# Shaping a nanobody against a rice dirigent protein

The target was a dirigent protein from Oryza, or possibly one domain of it.

Target sequence: MARGLAVMSVLLFVLATTTKADMEGRSRPNALGNSLVPTHLHFYFHDKVTSPSPSAVRVVNPPNNTSLTFLGMVVVMDDPLTERPDPASKLVGHAQGMYVSSDQARIGFLQAMNIVLTAGSYNGSVVIVLGSNHISDIIHEMPILGGTGHFRFARGYAQARTYFLDPNGLDAIVEYNVYVFH

Starting nanobody, numbered sequentially along the chain: QVQLVESGGGSVQAGGSLRLSCAASGQVGGILSIGWFRQAPGKEREGVAALILFYGSAYYADSVKGRFTVSLDNAKNTVYLQMNSLKPEDTALYYCAANKLGRLVRLKPEDYDYWGQGTQVTVSA

The two are predicted to dock like this:
């Protein structure tokens, strides 16, 4: 009796919040509805720095007298996002922005990018990431500060995990799991 | 200009350990990797290990994989080579070398522009 009642109460709560969001439409987002069920985006980020056709370009060199952490380096990127790690797999978007070496003690970046979706249900929408990325960490977590289109007023977080490092260069494939509350 | 100074060489019995240091100074900005090379008498200089500073990732020659480890101390601009389970065939003059952004990271001497003086490692049976 008690367990059956608790399960029914949870189901009714979920249905009620969904119905409220639908009735209000798109003019006033329901913050409670957004916080309950995040949109999960999953893709592979391809940072090609040493390729003859680079997707990421170093536009400011680290000053010659800095530490070995690359402090002061600025890289601008337009990196393809794919459904699978294979670079020939389906293109789902682009990460456009920069990463700026900003840590004196470790290799660490201020990463600022627009995740521009070009396929799927959210085609044409943008998710905005601005956060700290220490690439030696196993999982690199960065906040979602907003978005456009379907992701207007979005919040959330991205978790990046290095999938592949080119043994002969600076190229990398990074797996992203992005959780967007919108 | 980049200056590299190796230290920590010496004599040790087989199975022992040594830690080599490579202190980098001068215009160290933009260093892509710091590598360790070695040269035994009558042989060509061969790559041992390299640390890609940007990713903190390391590459090892097959002959040393699992026994040697590279690491970085950013505060001292120093790369270490920890050598464990040393064998007599590890006896050589060990060099630290560096290259800058624009090069490839391969364990090949021709890809490195800056070289230290070398430090001797001798492993007795």
């Amino acid at each position: 009796m008690a367990r059956g009642l608790a399960v029914m109460s949870v189901l009714l709560f979920v249905l009620a919040t969904t119905t409220k969001a639908d009735m209000e439409g798109r003019s006033r987002p329901n913050a409670l509805g957004n916080s309950l069920v995040p949109t999960h985006l999953h893709f592979y980020f391809h940072d090609k720095v040493t390729s003859p056709s680079p997707s990421a370009v170093r536009v400011v060199n680290p000053p010659n007298n800095t530490s070995l952490t690359f402090l002061g380096m600025v890289v601008v990127m337009d990196d393809p996002l794919t459904e699978r790690p294979d670079p020939a797999s389906k293109l789902v978007g682009h990460a456009q922005g920069m990463y700026v070496s900003s840590d004196q003690a470790r290799i660490g970046f201020l990463q600022a990018m627009n995740i521009v979706l070009t396929a799927g249900s959210y085609n044409g929408s943008v998710v905005i990431v601005l956060g700290s990325n220490h690439i030696s960490d196993i999982i690199h977590e960065m906040p979602i500060l907003g978005g456009t289109g379907h992701f207007r007023f979005a919040r959330g977080y991205a978790q990046a995990r290095t999938y592949f490092l080119d043994p002969n260069g600076l190229d990398a494939i990074v797996e992203y799991n992005v959780y967007v509350f919108h | 200009q980049v200056q590299l100074v190796e230290s920590g060489g010496g004599s040790v019995q087989a199975g022992g350990s040594l830690r080599l240091s490579c202190a980098a100074s001068g215009q160290v900005g933009g260093i892509l990797s710091i590598g360790w090379f070695r040269q035994a008498p009558g042989k060509e200089r061969e790559g041992v290990a390299a640390l890609i500073l940007f990713y903190g990732s390391a590459y090892y020659a097959d002959s040393v994989k699992g026994r040697f480890t590279v690491s970085l101390d950013n505060a001292k601009n120093t790369v270490y080579l920890q050598m464990n389970s040393l064998k007599p065939e590890d006896t050589a003059l060990y060099y630290c070398a560096a290259n800058k952004l624009g090069r490839l990271v391969r364990l090949k001497p021709e890809d490195y522009d800056y070289w230290g003086q070398g430090t001797q490692v001798t492993v007795s049976a």

None of these binders was made or assayed, so every structure and outcome here is a prediction.

## Mutant 1

We began with Gly29Leu in the nanobody's CDR1 and Tyr55Leu in its CDR2, and the pair came out behind the starting design in the prediction. One mutation put a side chain on a flexible glycine, and the other removed an aromatic ring. Neither sequence settled reliably on the target, so we had no contacts to explain the difference. The starting sequence remained the working design.

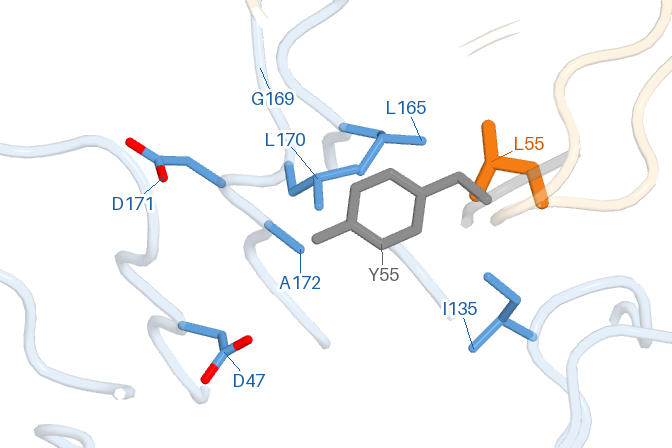
Tyr55Leu near target Ile135, Leu165 and Leu170, with the old side chain gray, the new one orange and the target's residues blue. These views use one predicted model apiece and draw its polar contacts as dashes; the text counts only contacts that most of the models share.

## Mutant 2

Ile31Val in CDR1, together with Tyr55His in CDR2, was computed to be favorable. Now we had a credible pose. Val31 rested against the target's Leu68, while His55 lay on target Leu165 and Leu170 and hydrogen-bonded to the backbone of Leu170. Histidine plausibly suited this spot because its compact ring can both cover a nonpolar surface and satisfy a backbone polar group. We could not divide the credit between the mutations, and both entered the working design.

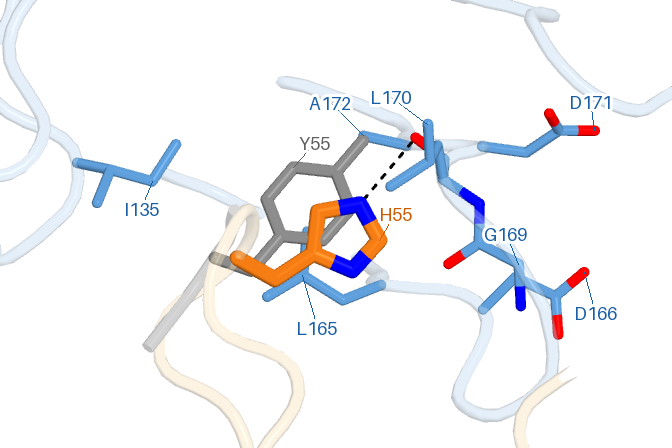
Tyr55His beside target Leu165, Gly169 and Leu170.

## Mutant 3

The calculation disfavored Val28Thr in CDR1 combined with His55Leu in CDR2. Val28 had leaned on target Ser67 and Leu68, with a main-chain hydrogen bond to Asn64, and threonine made its side chain more polar. Leucine at 55 was still capable of nonpolar packing, but could not supply the histidine's hydrogen bond. Either change might explain why the pose became uncertain, and we kept neither.

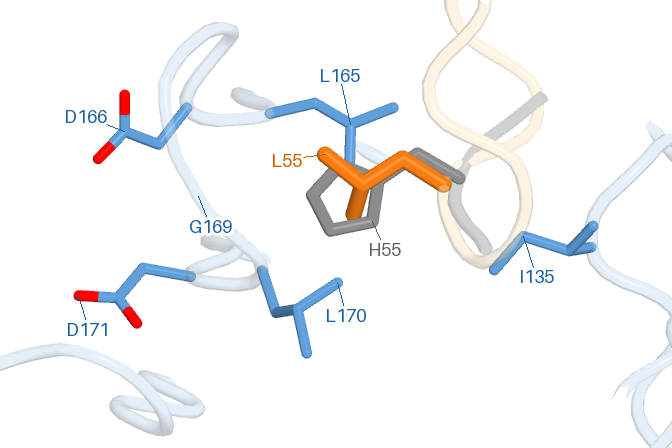
His55Leu near target Leu165 and Leu170, with the mutant laid onto the earlier design's pose.

## Mutant 4

Gly29Tyr in CDR1 and Val105Thr in CDR3 came out behind in the prediction. Gly29 had bonded backbone to backbone with target Asn64, whereas Val105 had only grazed target Pro167 and Asn168. The mutant had no dependable pose. Perhaps such a close main-chain approach needs glycine's small size or flexibility, although position 29 was never changed alone. The working design stood.

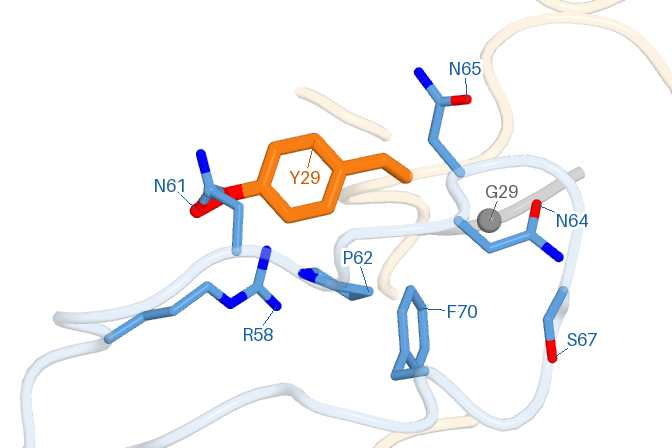
Gly29Tyr near target Pro62, Asn64 and Asn65.

## Mutant 5

Next came Leu32Arg in CDR1 with Leu101Met in CDR3, a combination computed to be unfavorable. Leu32 had touched target Leu170, and Leu101 had nestled against target Arg58, Pro62 and Phe70. With the mutations, no clear placement emerged. Arginine may have brought a positive charge too near the target's Arg58, or the more flexible methionine may have filled the leucine's place poorly. Both were set aside.

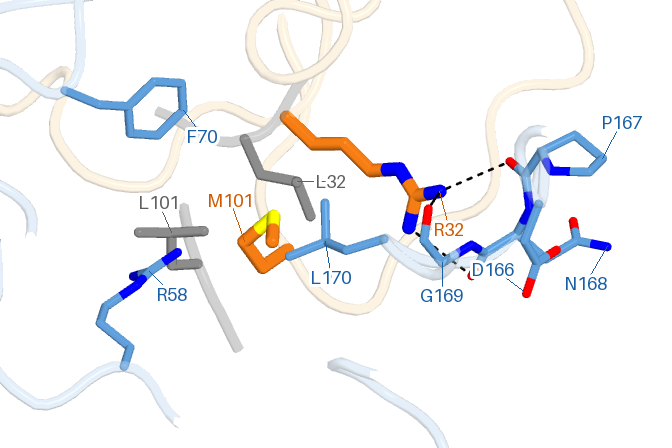
Leu32Arg and Leu101Met near target Arg58, Phe70 and Leu170.

## Mutant 6

Leu32Met in CDR1 and Leu53Trp in CDR2 were strongly disfavored by the calculation. Leu32 had met target Leu170, Leu53 had fitted against target Leu68 and Phe70, and the mutant could no longer be placed with confidence. Methionine is close to leucine in size, but tryptophan is much larger, so crowding at 53 was the likelier cause, though not an isolated one. We stayed with the working design.

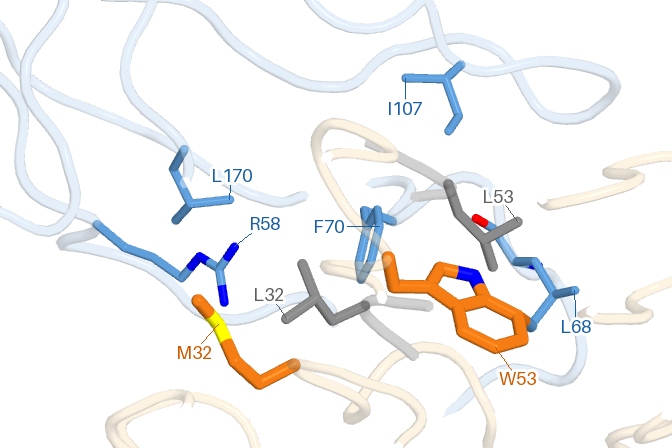
Leu53Trp and Leu32Met near target Leu68, Phe70 and Leu170.

## Mutant 7

With Val28Ile in CDR1 and Leu101Val in CDR3, the nanobody came out behind in the prediction. These were modest changes, adding a carbon beside target Ser67 and Leu68 and removing one beside target Arg58, Pro62 and Phe70. Even so, the pose became unreliable. Valine may have lacked the reach of Leu101, but this pair alone could not tell us which mutation mattered. Neither was carried forward.

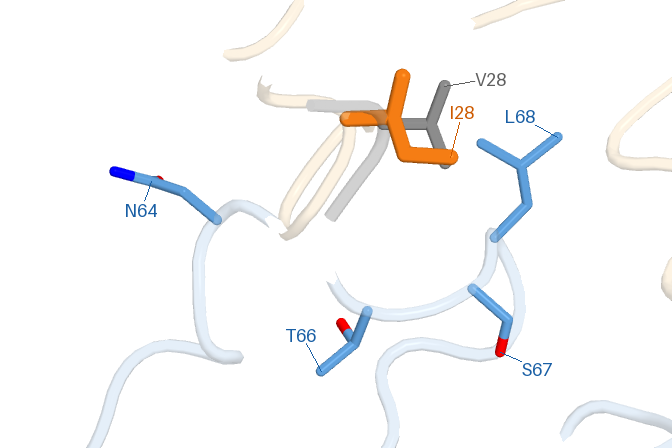
Val28Ile beside target Asn64, Ser67 and Leu68.

## Mutant 8

Gly56Leu in CDR2, paired with Leu104Ile in CDR3, was favored by the calculation. Gly56 had made no lasting contact, whereas leucine reached the target's Ile107 and Ser136. Position 104 just brushed target Asn168 both before and after. The natural inference was that Leu56 helped by covering a partly nonpolar patch that had gone unused. Both mutations joined the working design.

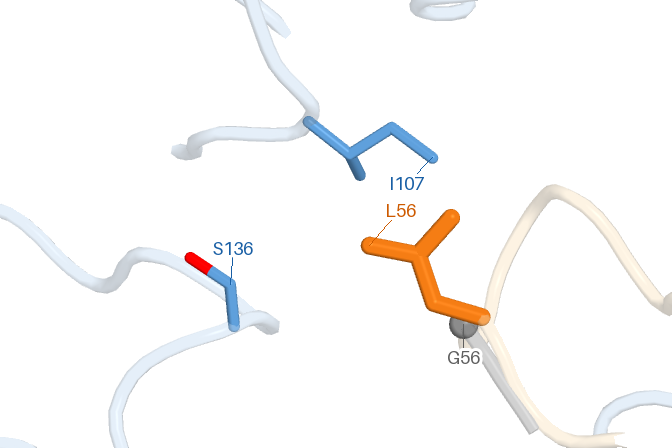
Gly56Leu beside target Ile107 and Ser136.

## Mutant 9

Two CDR1 mutations, Gly30Gln and Leu32Glu, came out ahead in the prediction. Gly30 had only skimmed target Pro62 and Phe70. Glutamine lay against target Asn64 and hydrogen-bonded both to it and to the backbone of Pro62. Glu32 kept the leucine's contact with target Leu170 and added a salt bridge to Arg58, so each new side chain found a complementary polar partner.

Elsewhere, the nanobody's Leu56 reached target Ile135, and its framework residues Leu72 and Asn77 met target Leu68 and Ser67, respectively. These gains apparently outweighed the loss of Lys100's hydrogen bond to target Asn64 and Leu101's contact with target Arg58. This became the working design.

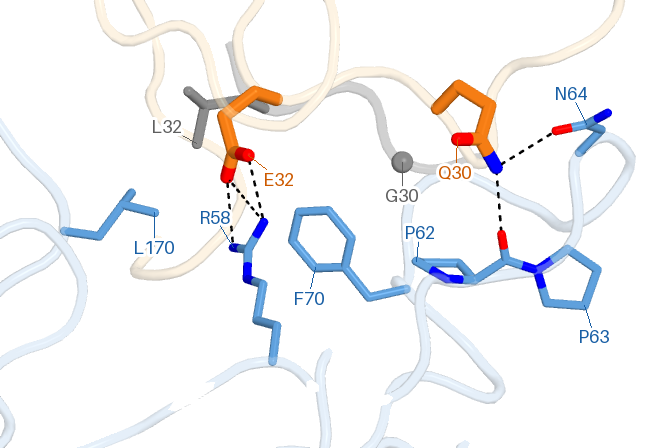
Leu32Glu and Gly30Gln near target Arg58, Pro62, Asn64 and Leu170.

## Mutant 10

Val31Tyr in CDR1 with Phe54Ser in CDR2 was computed to be markedly unfavorable. Val31 had sat on target Leu68, but tyrosine left that contact and scarcely reached Phe70. Phe54 had spanned the target's Arg58, Phe70, Met73, Tyr99, Phe109 and Leu170, of which serine retained only Phe70 and Met73. A small polar group probably covered this hydrophobic surface poorly.

CDR1 also slipped. The backbone bonds of residues 28 and 29 moved from target Asn64 to Asn65, and Gln30 lost its hydrogen bond to Asn64. We discarded the pair.

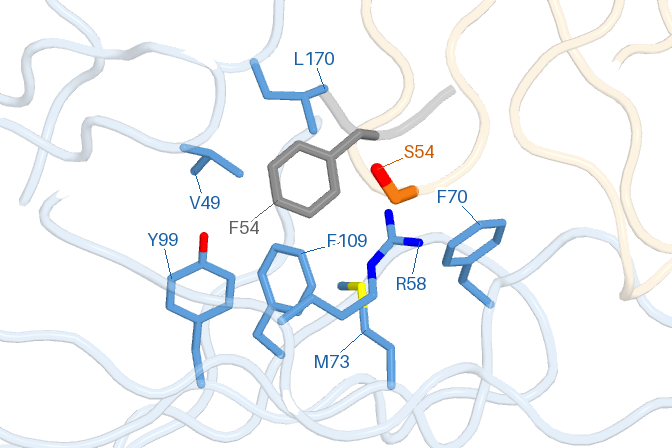
Phe54Ser among target Phe70, Met73, Tyr99 and Phe109.

## Mutant 11

The calculation disfavored His55Gly and Ser57Leu, both in CDR2. His55 had been resting on target Leu165 and Leu170, its hydrogen bond now going to the backbone of Gly169. Glycine gave this up for glancing contacts with target Ile135 and Leu165. Leu57, like the serine before it, touched the target only lightly and seemed to offer little compensation. CDR1 again slid from target Asn64 to Asn65, and the working design was unchanged.

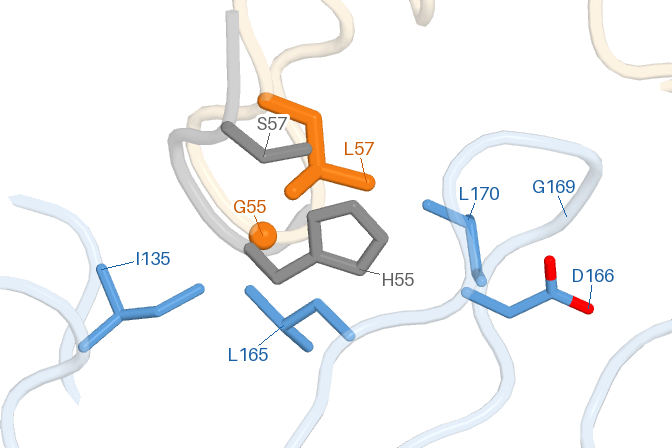
His55Gly and Ser57Leu near target Ile135, Leu165, Gly169 and Leu170.

## Mutant 12

In CDR3, Gly102Arg and Arg106Tyr came out behind in the prediction. Gly102 had lightly touched target Arg58, and arginine there found no stable partner. Arg106 had hydrogen-bonded to target Asn168, whereas tyrosine merely grazed Pro167 and Leu170.

A few contacts appeared elsewhere, including a bond from the nanobody's Arg103 to the backbone of target Thr50. However, Gln30 lost its bond to target Asn64, and Glu32 its salt bridge. The exchange seemed a poor one, and we kept neither mutation.

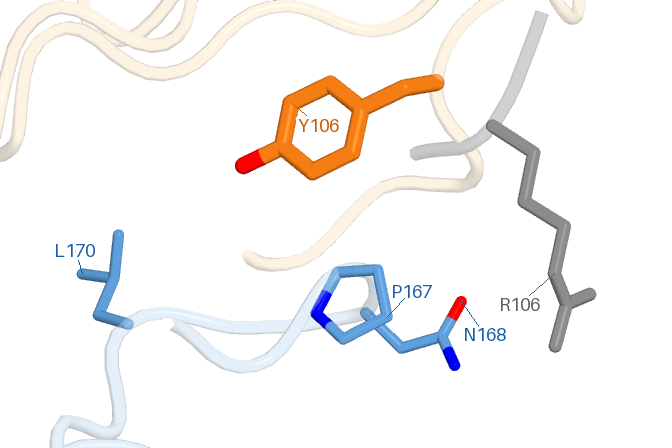
Arg106Tyr near target Pro167, Asn168 and Leu170.

## Mutant 13

Val28Ile in CDR1, this time with Phe54Ile in CDR2, was computed to be favorable. Ile28 preserved the valine's backbone bond to target Asn64 and its packing against Ser67 and Leu68, which cast suspicion on Leu101Val in mutant 7. Ile54 touched fewer residues than phenylalanine had, but held on to target Phe70, Met73 and Phe109 and, unlike serine, remained hydrophobic.

The nanobody's Gly29 gained a backbone bond to target Thr66, and its Asn74 bonded to the backbone of target Leu68. Meanwhile, Gln30 traded its bond to target Asn64 for packing on Pro62, and Glu32 lost both its contacts. The contacts gave no clear verdict, though a smaller residue at 54 may have let the nanobody seat better. Both mutations passed into the working design.

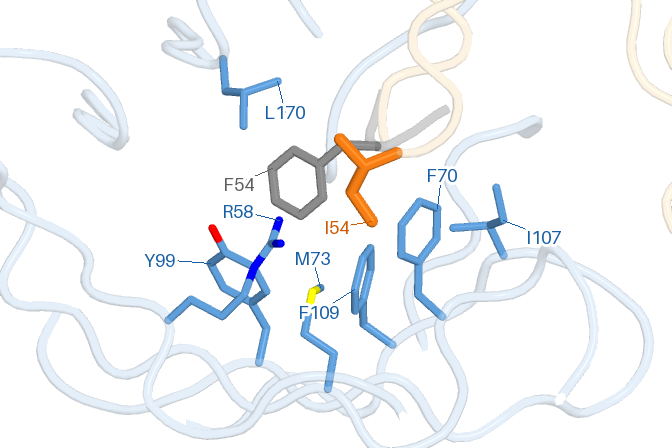
Phe54Ile among target Phe70, Met73 and Phe109.

## Mutant 14

Ser57Lys and Ala58Gly, neighbors in CDR2, were favored by the calculation. Where serine had just brushed target Leu165, lysine packed against it, presumably using the hydrocarbon stretch of its side chain. Position 58 had no persistent target contact in either form, so any contribution from glycine was probably indirect. The working design took on both.

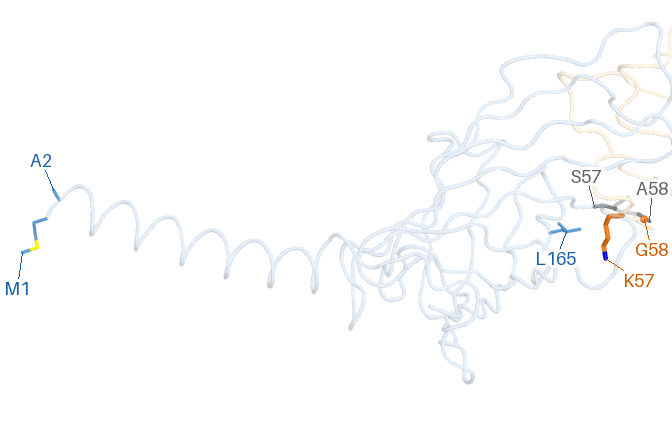
Ser57Lys and Ala58Gly, shown with target Met1, Ala2 and Leu165.

## Mutant 15

Ile104Leu and Arg106Pro in CDR3 came out behind in the prediction. By now Ile104 lay against target Thr50, Gly169 and Leu170, and leucine lost the Gly169 contact. Arg106 had been bonding to the backbone of target Pro167 and Gly169, while proline, which cannot donate hydrogen bonds, only skimmed Pro167. Those lost bonds seemed the likelier cost. Glu32 regained its salt bridge with target Arg58, but Leu101 left target Pro62. Neither mutation was kept.

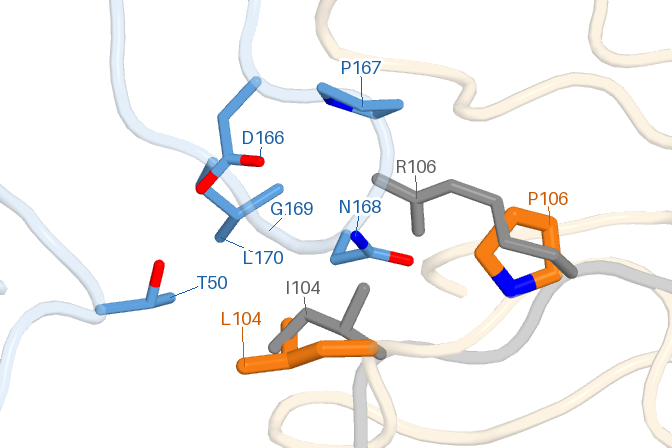
Ile104Leu and Arg106Pro near target Thr50, Pro167, Gly169 and Leu170.

## What the predictions favored

The best design overall was mutant 14, which came out far ahead of the start in the prediction and had a confidently modelled interface.

Final sequence: QVQLVESGGGSVQAGGSLRLSCAASGQIGQVESIGWFRQAPGKEREGVAALILIHLKGYYADSVKGRFTVSLDNAKNTVYLQMNSLKPEDTALYYCAANKLGRIVRLKPEDYDYWGQGTQVTVSA

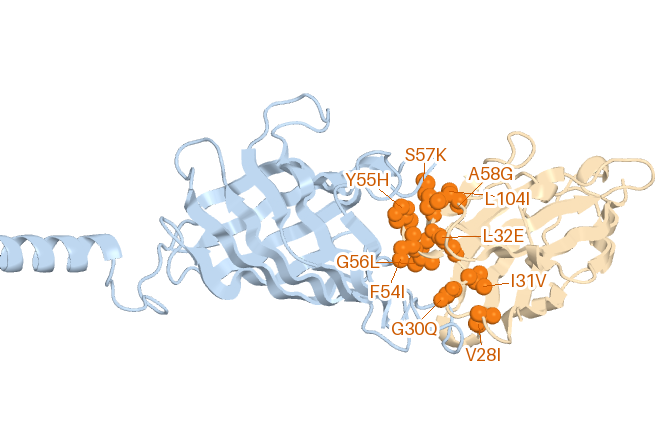
The whole final complex, with the target pale blue, the nanobody pale orange and the side chains that differ from the start as orange spheres.

So what did this target want? With mutations always arriving in pairs, our answers remain inferences. Along the target's Pro62 to Leu68 loop, the predictions favored main-chain pairing through the nanobody's Ile28 and Gly29, with a polar Gln30 alongside and support from Lys100 and framework Asn74 and Asn77.

For packing, they favored medium-sized aliphatic side chains: Val31 and Leu53 on target Leu68, Ile54 on target Phe70, Met73 and Phe109, Leu56 on target Ile107 and Ile135, and Leu101 on target Pro62. Along the target's Leu165 to Leu170 stretch, they favored His55 and Arg106 bonding to the backbone, with Lys57 and Ile104 packing nearby. Glu32 was retained, but its salt bridge was absent from the final model and appeared dispensable.

Finally, the predictions argued for avoiding bulky aromatics at nanobody positions 29, 31 and 53, a small polar residue at 54, a positive charge at 32, and the removal of His55, Leu101 or Arg106.